Biochemist: The surface this binder covers is mostly loops, bordered by bits of strand and helix, on the Deinococcus protein NrdI, a class Ib ribonucleoside-diphosphate reductase assembly flavoprotein.

The target sequence is MHLIVDSLTGNVRRFAQAVAQAAGGLTMQGVQEARPQEPYLLLTYTFGQGQVPASTQAFLRRHRSGLCGVVSSGSYHWGANFARAGALIAADYQVPLVAQINKSGTAADREQVLTWLRAAAAPLPQPQRTPTWTPGLN

The starting binder, an 83-residue helical miniprotein, is SEVRELFKRNGPAFERGAIRLAEAEAEIREDERRRGDPREAEERRARIYREEARRRAREGGLSDSPENVRESVELFRLSLEAA

Structure prediction before any mutation:
């Protein structure tokens, strides 16, 4: 599992670095340069009043298939819009919202993400089956 | 407020402004570390935030009155705090 990071002022980068170290040195790449060939966890920020960053949106349009989950940062100052970018991505891409963190997050936030990473690294995570249908059998 | 509604409606423009401010902050911090002049650094920071706030208000059809500029600067600061 790779970590793909979008961070503007360092909050998400610092959080992702702490997670990568605690997980034994996971690969980290930024959304600007990453071309993931393997499953990845996206860590991004929430812009302003609950928006997904444009750089994150552009990355996801090109690399959707590797996305396994999302973490987003935010600030409690935004109230109901706190860390909303991750909720939007999780809904749009049908992946787990793994964590929403305030700024660079806490030890509890890191442990929550590590717990998810350990479960996702279990040898055979099964993709959810698509509903069975039979086109053309009629 | 009109400023908050503008920044909500013009999210991409506001985001471009925040990116410019984040880059400028990095340069200001590097210069301050090298030269040791925190007063000059703070004056430069304030000027750059006001300039960006004025640019975005004008793009959105709002006046760049002192009140609009002050609120725009505050929105930039809050947005960068979370990023």

Structural biologist: All structures and outcomes here are computed, with nothing measured experimentally. Each trial mutates the incumbent, the best binder so far, and is compared with it.

Biochemist: Would R4F be expected to raise or lower binding?

Structural biologist: It is expected to lower it sharply. Arg4, in binder helix 1, makes a backbone hydrogen bond with the target's Gln49. With phenylalanine, no reliable complex emerges, which that one contact hardly explains.

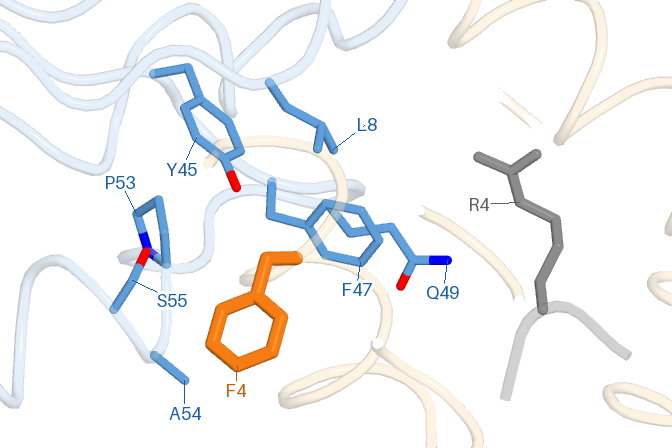
R4F overlaid on the earlier pose near target Phe47 and Gln49, with the old side chain gray, the new one orange and target residues blue. In every panel, a dashed line is a polar contact in that particular model; a bond that most other predictions lack is treated as absent in the text.

Biochemist: What does E15D do to complex formation?

Structural biologist: It is predicted to strongly disfavour it. Glu15, in binder helix 2, rests against target Phe47 and Pro53 and hydrogen-bonds to the Ala54 backbone. Aspartate, one carbon shorter, may not reach, and the binder's placement becomes uncertain.

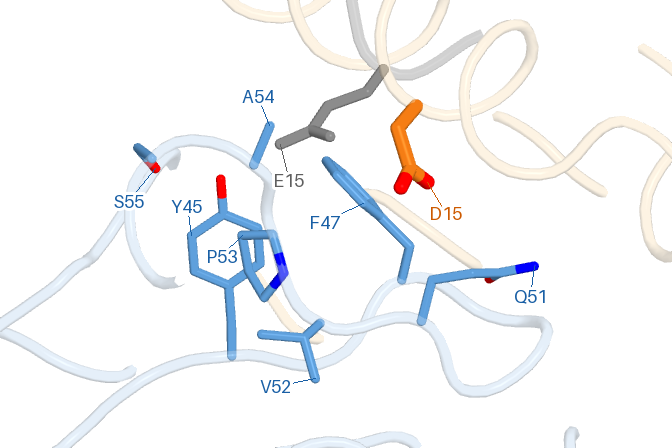
E15D with target Phe47, Pro53 and Ala54.

Biochemist: Is L80K with E81P bad news?

Structural biologist: Yes, predicted binding suffers badly. In binder helix 4, Leu80 contacts target Thr9, while Glu81 makes a backbone hydrogen bond to Asn11 and a salt bridge to Lys103. The pair yields no dependable structure. Proline removes both the acid and a backbone NH, but lysine could also be responsible.

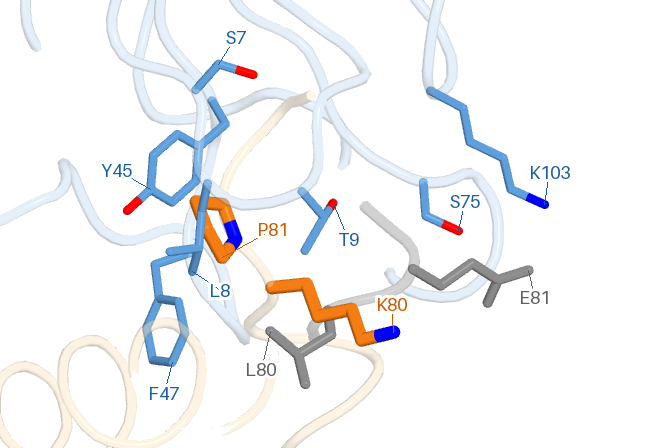
L80K and E81P overlaid on the earlier pose near target Thr9 and Lys103.

Biochemist: Is G11T tolerated without loss of predicted affinity?

Structural biologist: Yes, and predicted affinity even improves. Gly11, in binder helix 2, only grazes target Phe47 and Gln51. Threonine presses against both, plausibly filling a gap, although the binder's Arg4 loses its hydrogen bond. This becomes the incumbent.

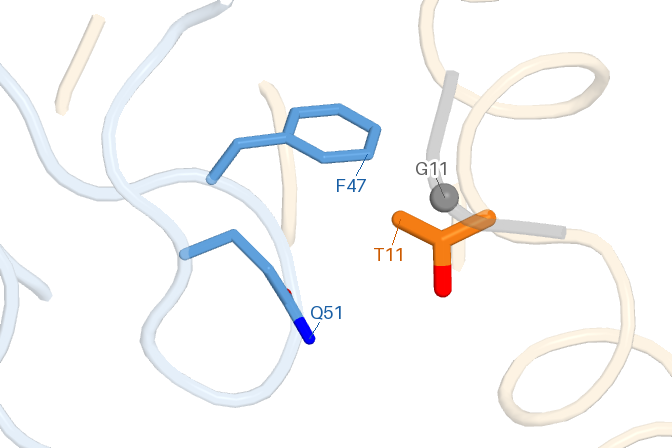
G11T with target Phe47 and Gln51.

Biochemist: Briefly, L75R with L80I?

Structural biologist: Predicted to impair binding. In binder helix 4, position 75 trades a glancing contact with target Trp78 for one with Gln49, and Ile80 keeps leucine's contacts with Thr9. The binder's Glu81 loses its salt bridge, which may explain the drop.

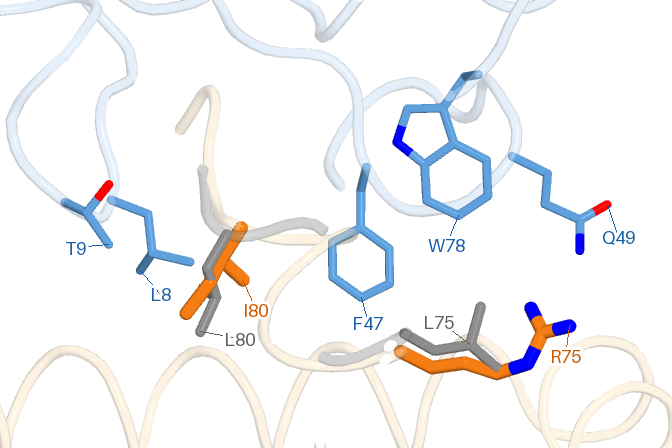
L75R and L80I with target Thr9, Gln49 and Trp78.

Biochemist: Do A22P and L80I together raise predicted binding?

Structural biologist: They don't; predicted binding falls steeply, with no convincing arrangement. The binder's Ala22 lies against target Leu8, and proline could distort helix 2 there. Ile80 again comes with another mutation, so its share is unknown.

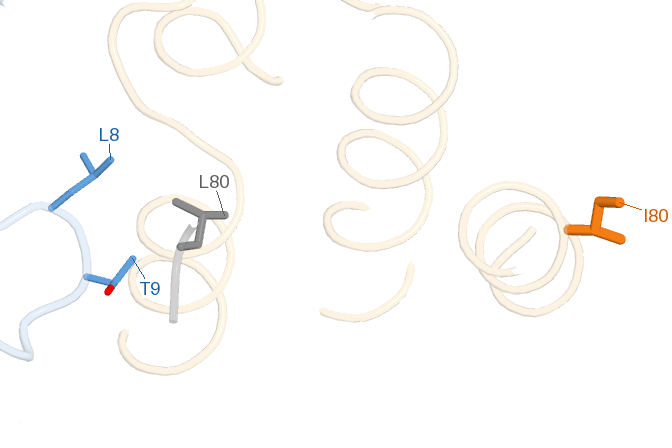
L80I overlaid on the earlier pose near target Leu8 and Thr9.

Biochemist: Is S79A with A83I predicted to raise or lower binding?

Structural biologist: It is predicted to lower it greatly. The binder's Ser79 touches target Phe47. Its terminal Ala83 nestles against target Leu8 and Tyr45, its backbone hydrogen-bonding to Ser7, Leu8 and Thr9. The variant finds no trustworthy fit. Isoleucine may crowd that niche, though the mutations aren't separated.

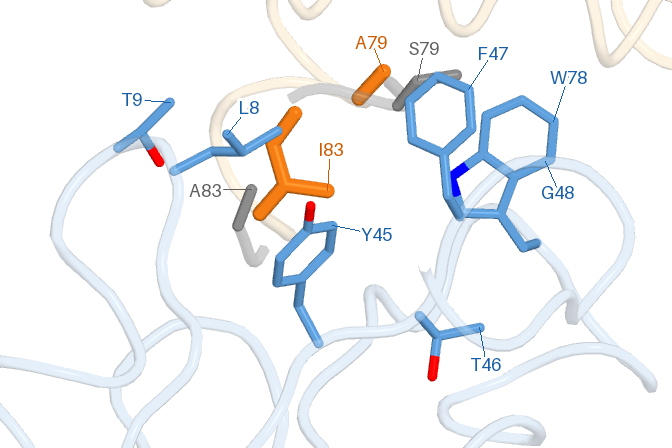
S79A and A83I with target Leu8, Tyr45 and Phe47.

Biochemist: How do K8R and L21I affect complex formation?

Structural biologist: They are predicted to favour it, and both join the incumbent. The contacts don't show why. In binder helix 1, Arg8 gives up lysine's contact with target Gln49, and position 21, in helix 2, has no consistent contact before or after.

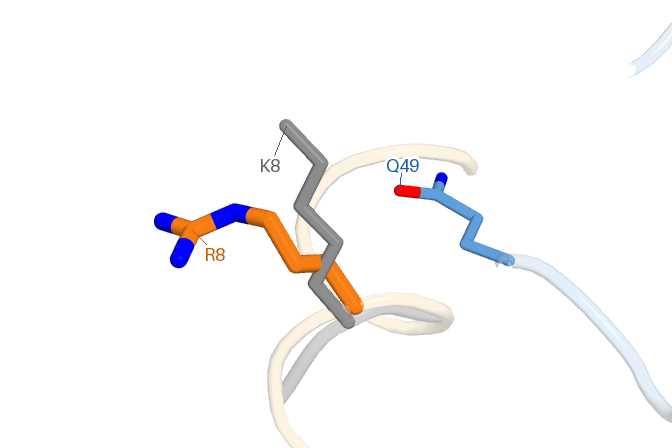
K8R with target Gln49.

Biochemist: Does F14Y with E81Y spell trouble?

Structural biologist: Yes, modelled binding suffers heavily. In binder helix 2, Tyr14 still meets target Phe47. Tyr81 hydrogen-bonds to target Lys103 but lacks glutamate's salt bridge and its hydrogen bonds to Ser75 and His77. The binder's Ile19 also leaves target Leu8. Losing the acid is a plausible cause, but isn't isolated.

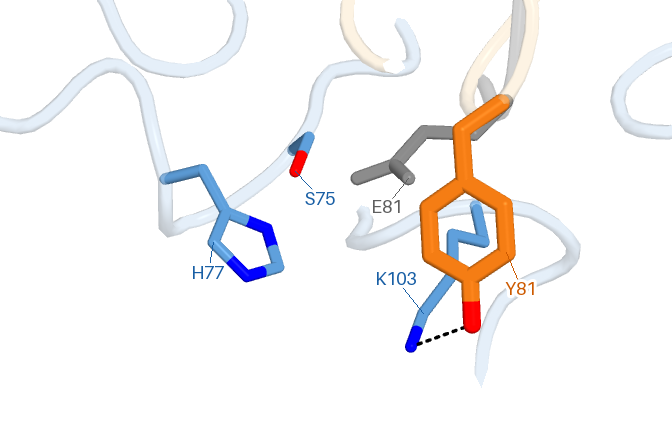
E81Y with target Ser75, His77 and Lys103.

Biochemist: Is E15P tolerated?

Structural biologist: No, much of the predicted affinity is lost, along with any well-defined complex. Proline cannot reproduce the glutamate's hydrogen bond to target Ala54, and may also bend binder helix 2.

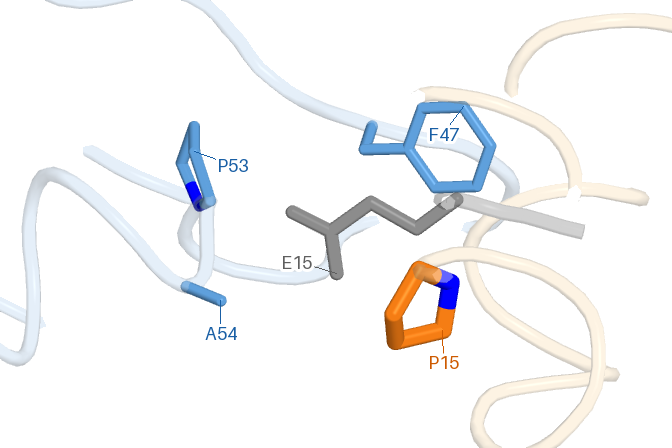
E15P overlaid on the earlier pose near target Phe47, Pro53 and Ala54.

Biochemist: In short, F7Y with E15K?

Structural biologist: Predicted to impair binding severely, leaving the placement unresolved. Phe7, in binder helix 1, lies against target Phe47, Gly48, Gln49 and Trp78. Tyrosine adds a hydroxyl there while lysine reverses the charge at binder position 15, so this trial cannot tell their effects apart.

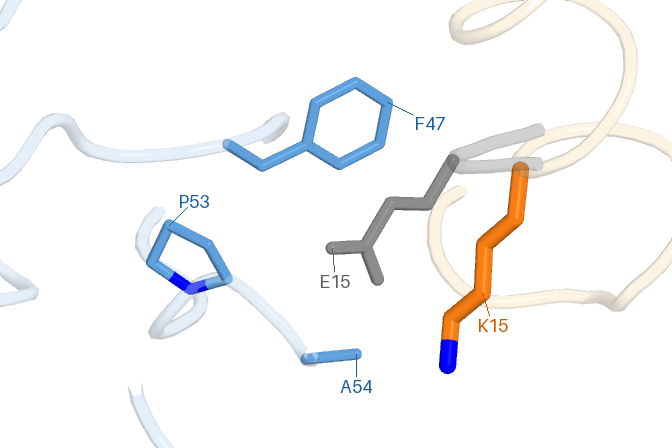
E15K overlaid on the earlier pose near target Phe47, Pro53 and Ala54.

Biochemist: Say whether S79Q raises modelled binding.

Structural biologist: It doesn't; predicted binding drops a long way. The binder's Gln79 keeps serine's contact with target Phe47 and adds a hydrogen bond to the Gly48 backbone. However, binder Phe7 loses target Gln49, and binder Ala82 stops packing against Ser73. The long polar side chain may nudge the binder out of place.

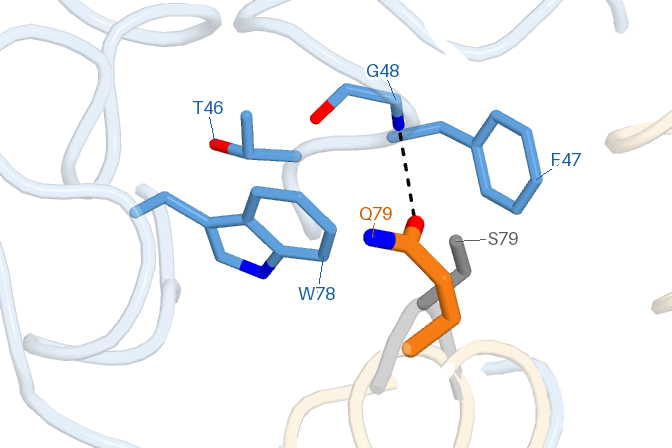
S79Q with target Phe47, Gly48 and Trp78.

Biochemist: Would E15K alone be expected to raise or lower binding?

Structural biologist: The prediction is a drastic fall, with no credible complex. It could therefore account for the result with F7Y. Lysine has length but cannot accept a hydrogen bond. Taken with aspartate and proline, this suggests binder position 15 needs both reach and an acceptor.

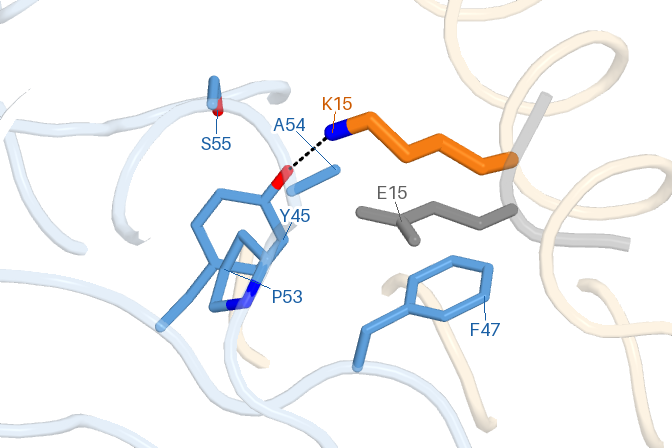
E15K with target Phe47, Pro53 and Ala54.

Biochemist: What does L78A mean for complex formation?

Structural biologist: It is predicted to be disfavoured. Leu78, in binder helix 4, leans on target His77 and Trp78. Alanine still touches both and gains a backbone hydrogen bond to Trp78, but presumably covers less of those rings. Binder Glu81 also stops packing against target Ser75.

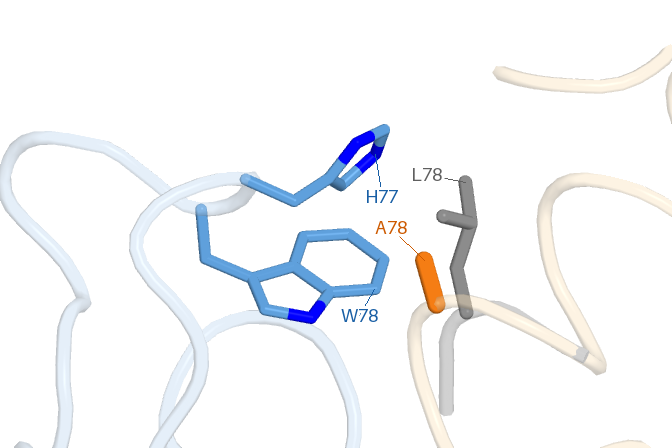
L78A with target His77 and Trp78.

Biochemist: Is F7D with L80V bad for predicted binding?

Structural biologist: Yes, very bad in the prediction, which settles on no clear structure. Aspartate puts a charge where the binder's Phe7 meets aromatic target residues, and valine offers target Leu8 and Thr9 less surface than leucine. Either could matter.

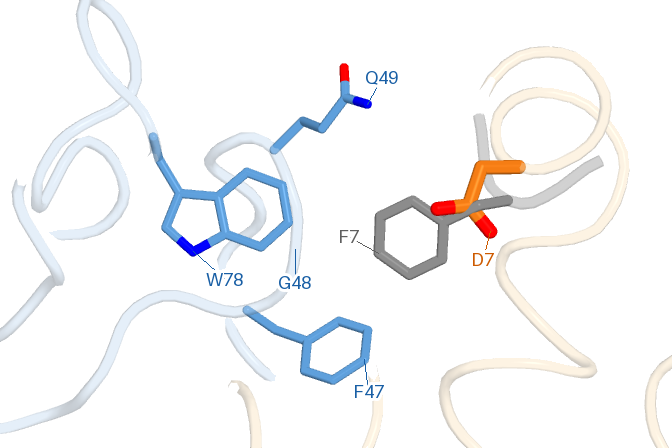
F7D overlaid on the earlier pose near target Phe47, Gly48, Gln49 and Trp78.

Biochemist: Is F7V with L78T tolerated?

Structural biologist: No, predicted affinity falls substantially. The binder's Val7 merely brushes target Gly48 and Gln49, losing Phe47 and Trp78, while its Thr78 keeps leucine's partners. New contacts from binder Arg4 and Leu75 don't compensate. Both mutations shrink hydrophobic side chains, so both may contribute.

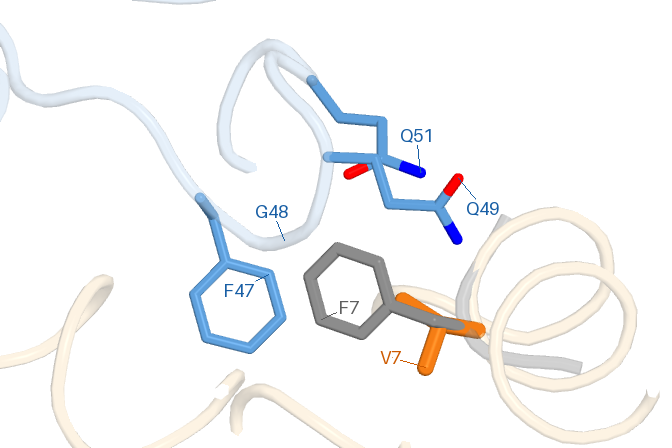
F7V with target Phe47, Gly48 and Gln49, the old binder overlaid on the new pose.

Biochemist: Briefly, A26R with S79I?

Structural biologist: Predicted to improve binding, so both are kept. In binder helix 2, Ala26 has no regular contact, whereas arginine hydrogen-bonds to the target's Leu8 backbone. Ile79 touches target Trp78 as well as Phe47, a setting that suits a hydrophobic side chain. Binder Thr11 and Glu15 gain hydrogen bonds to target Gln49 and the Gly48 backbone, respectively, while binder Phe7 and Thr11 leave Phe47. Neither mutation can take sole credit.

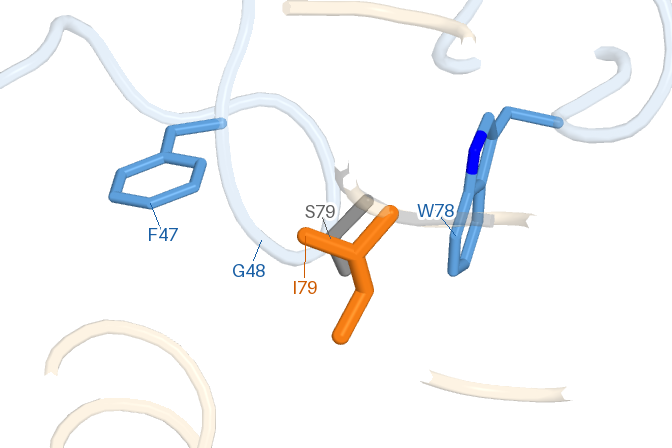
S79I with target Phe47, Gly48 and Trp78.

Biochemist: Which design comes out best overall?

Structural biologist: That one, carrying K8R, G11T, L21I, A26R and S79I. Its interface is confidently modelled, and its predicted binding is far better than the starting design's.

Its sequence is SEVRELFRRNTPAFERGAIRIAEAEREIREDERRRGDPREAEERRARIYREEARRRAREGGLSDSPENVRESVELFRLILEAA

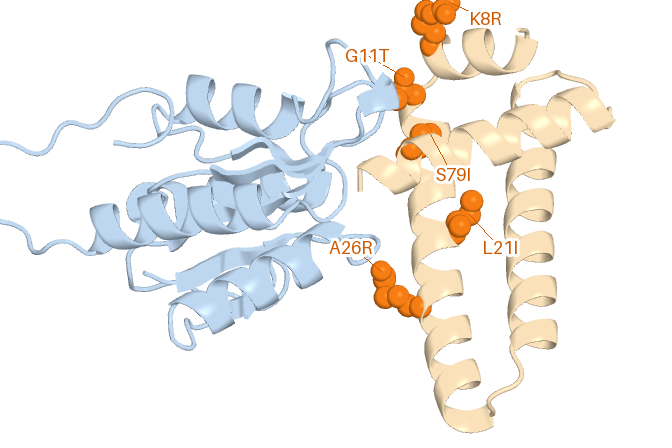
The final complex, with the target pale blue, the binder pale orange and side chains that differ from the start as orange spheres.

Biochemist: So what does this target want from a binder?

Structural biologist: The predictions favour hydrophobic cover for the target's Phe47, His77 and Trp78, supplied by binder Phe7, Leu78 and Ile79, with Ala18, Ile19 and Ala22 along target Phe47 and Leu8. They favour glutamate at binder position 15 and threonine over glycine at 11, both beside the target's Phe47 loop.

At the binder's tail, they favour keeping Leu80, Glu81 and the small Ala82 and Ala83, whose backbones form hydrogen bonds with the target. Arg26 adds another. The support there, as for Phe7 and Ile79, comes from contacts and paired mutations, so it is less certain.

They argue against aspartate, lysine or proline at binder position 15, glutamine at 79, alanine at 78 and phenylalanine at 4, and more tentatively against shrinking Phe7 or putting proline elsewhere in the contacting helices. An added hydrogen bond alone is no assurance of better predicted binding.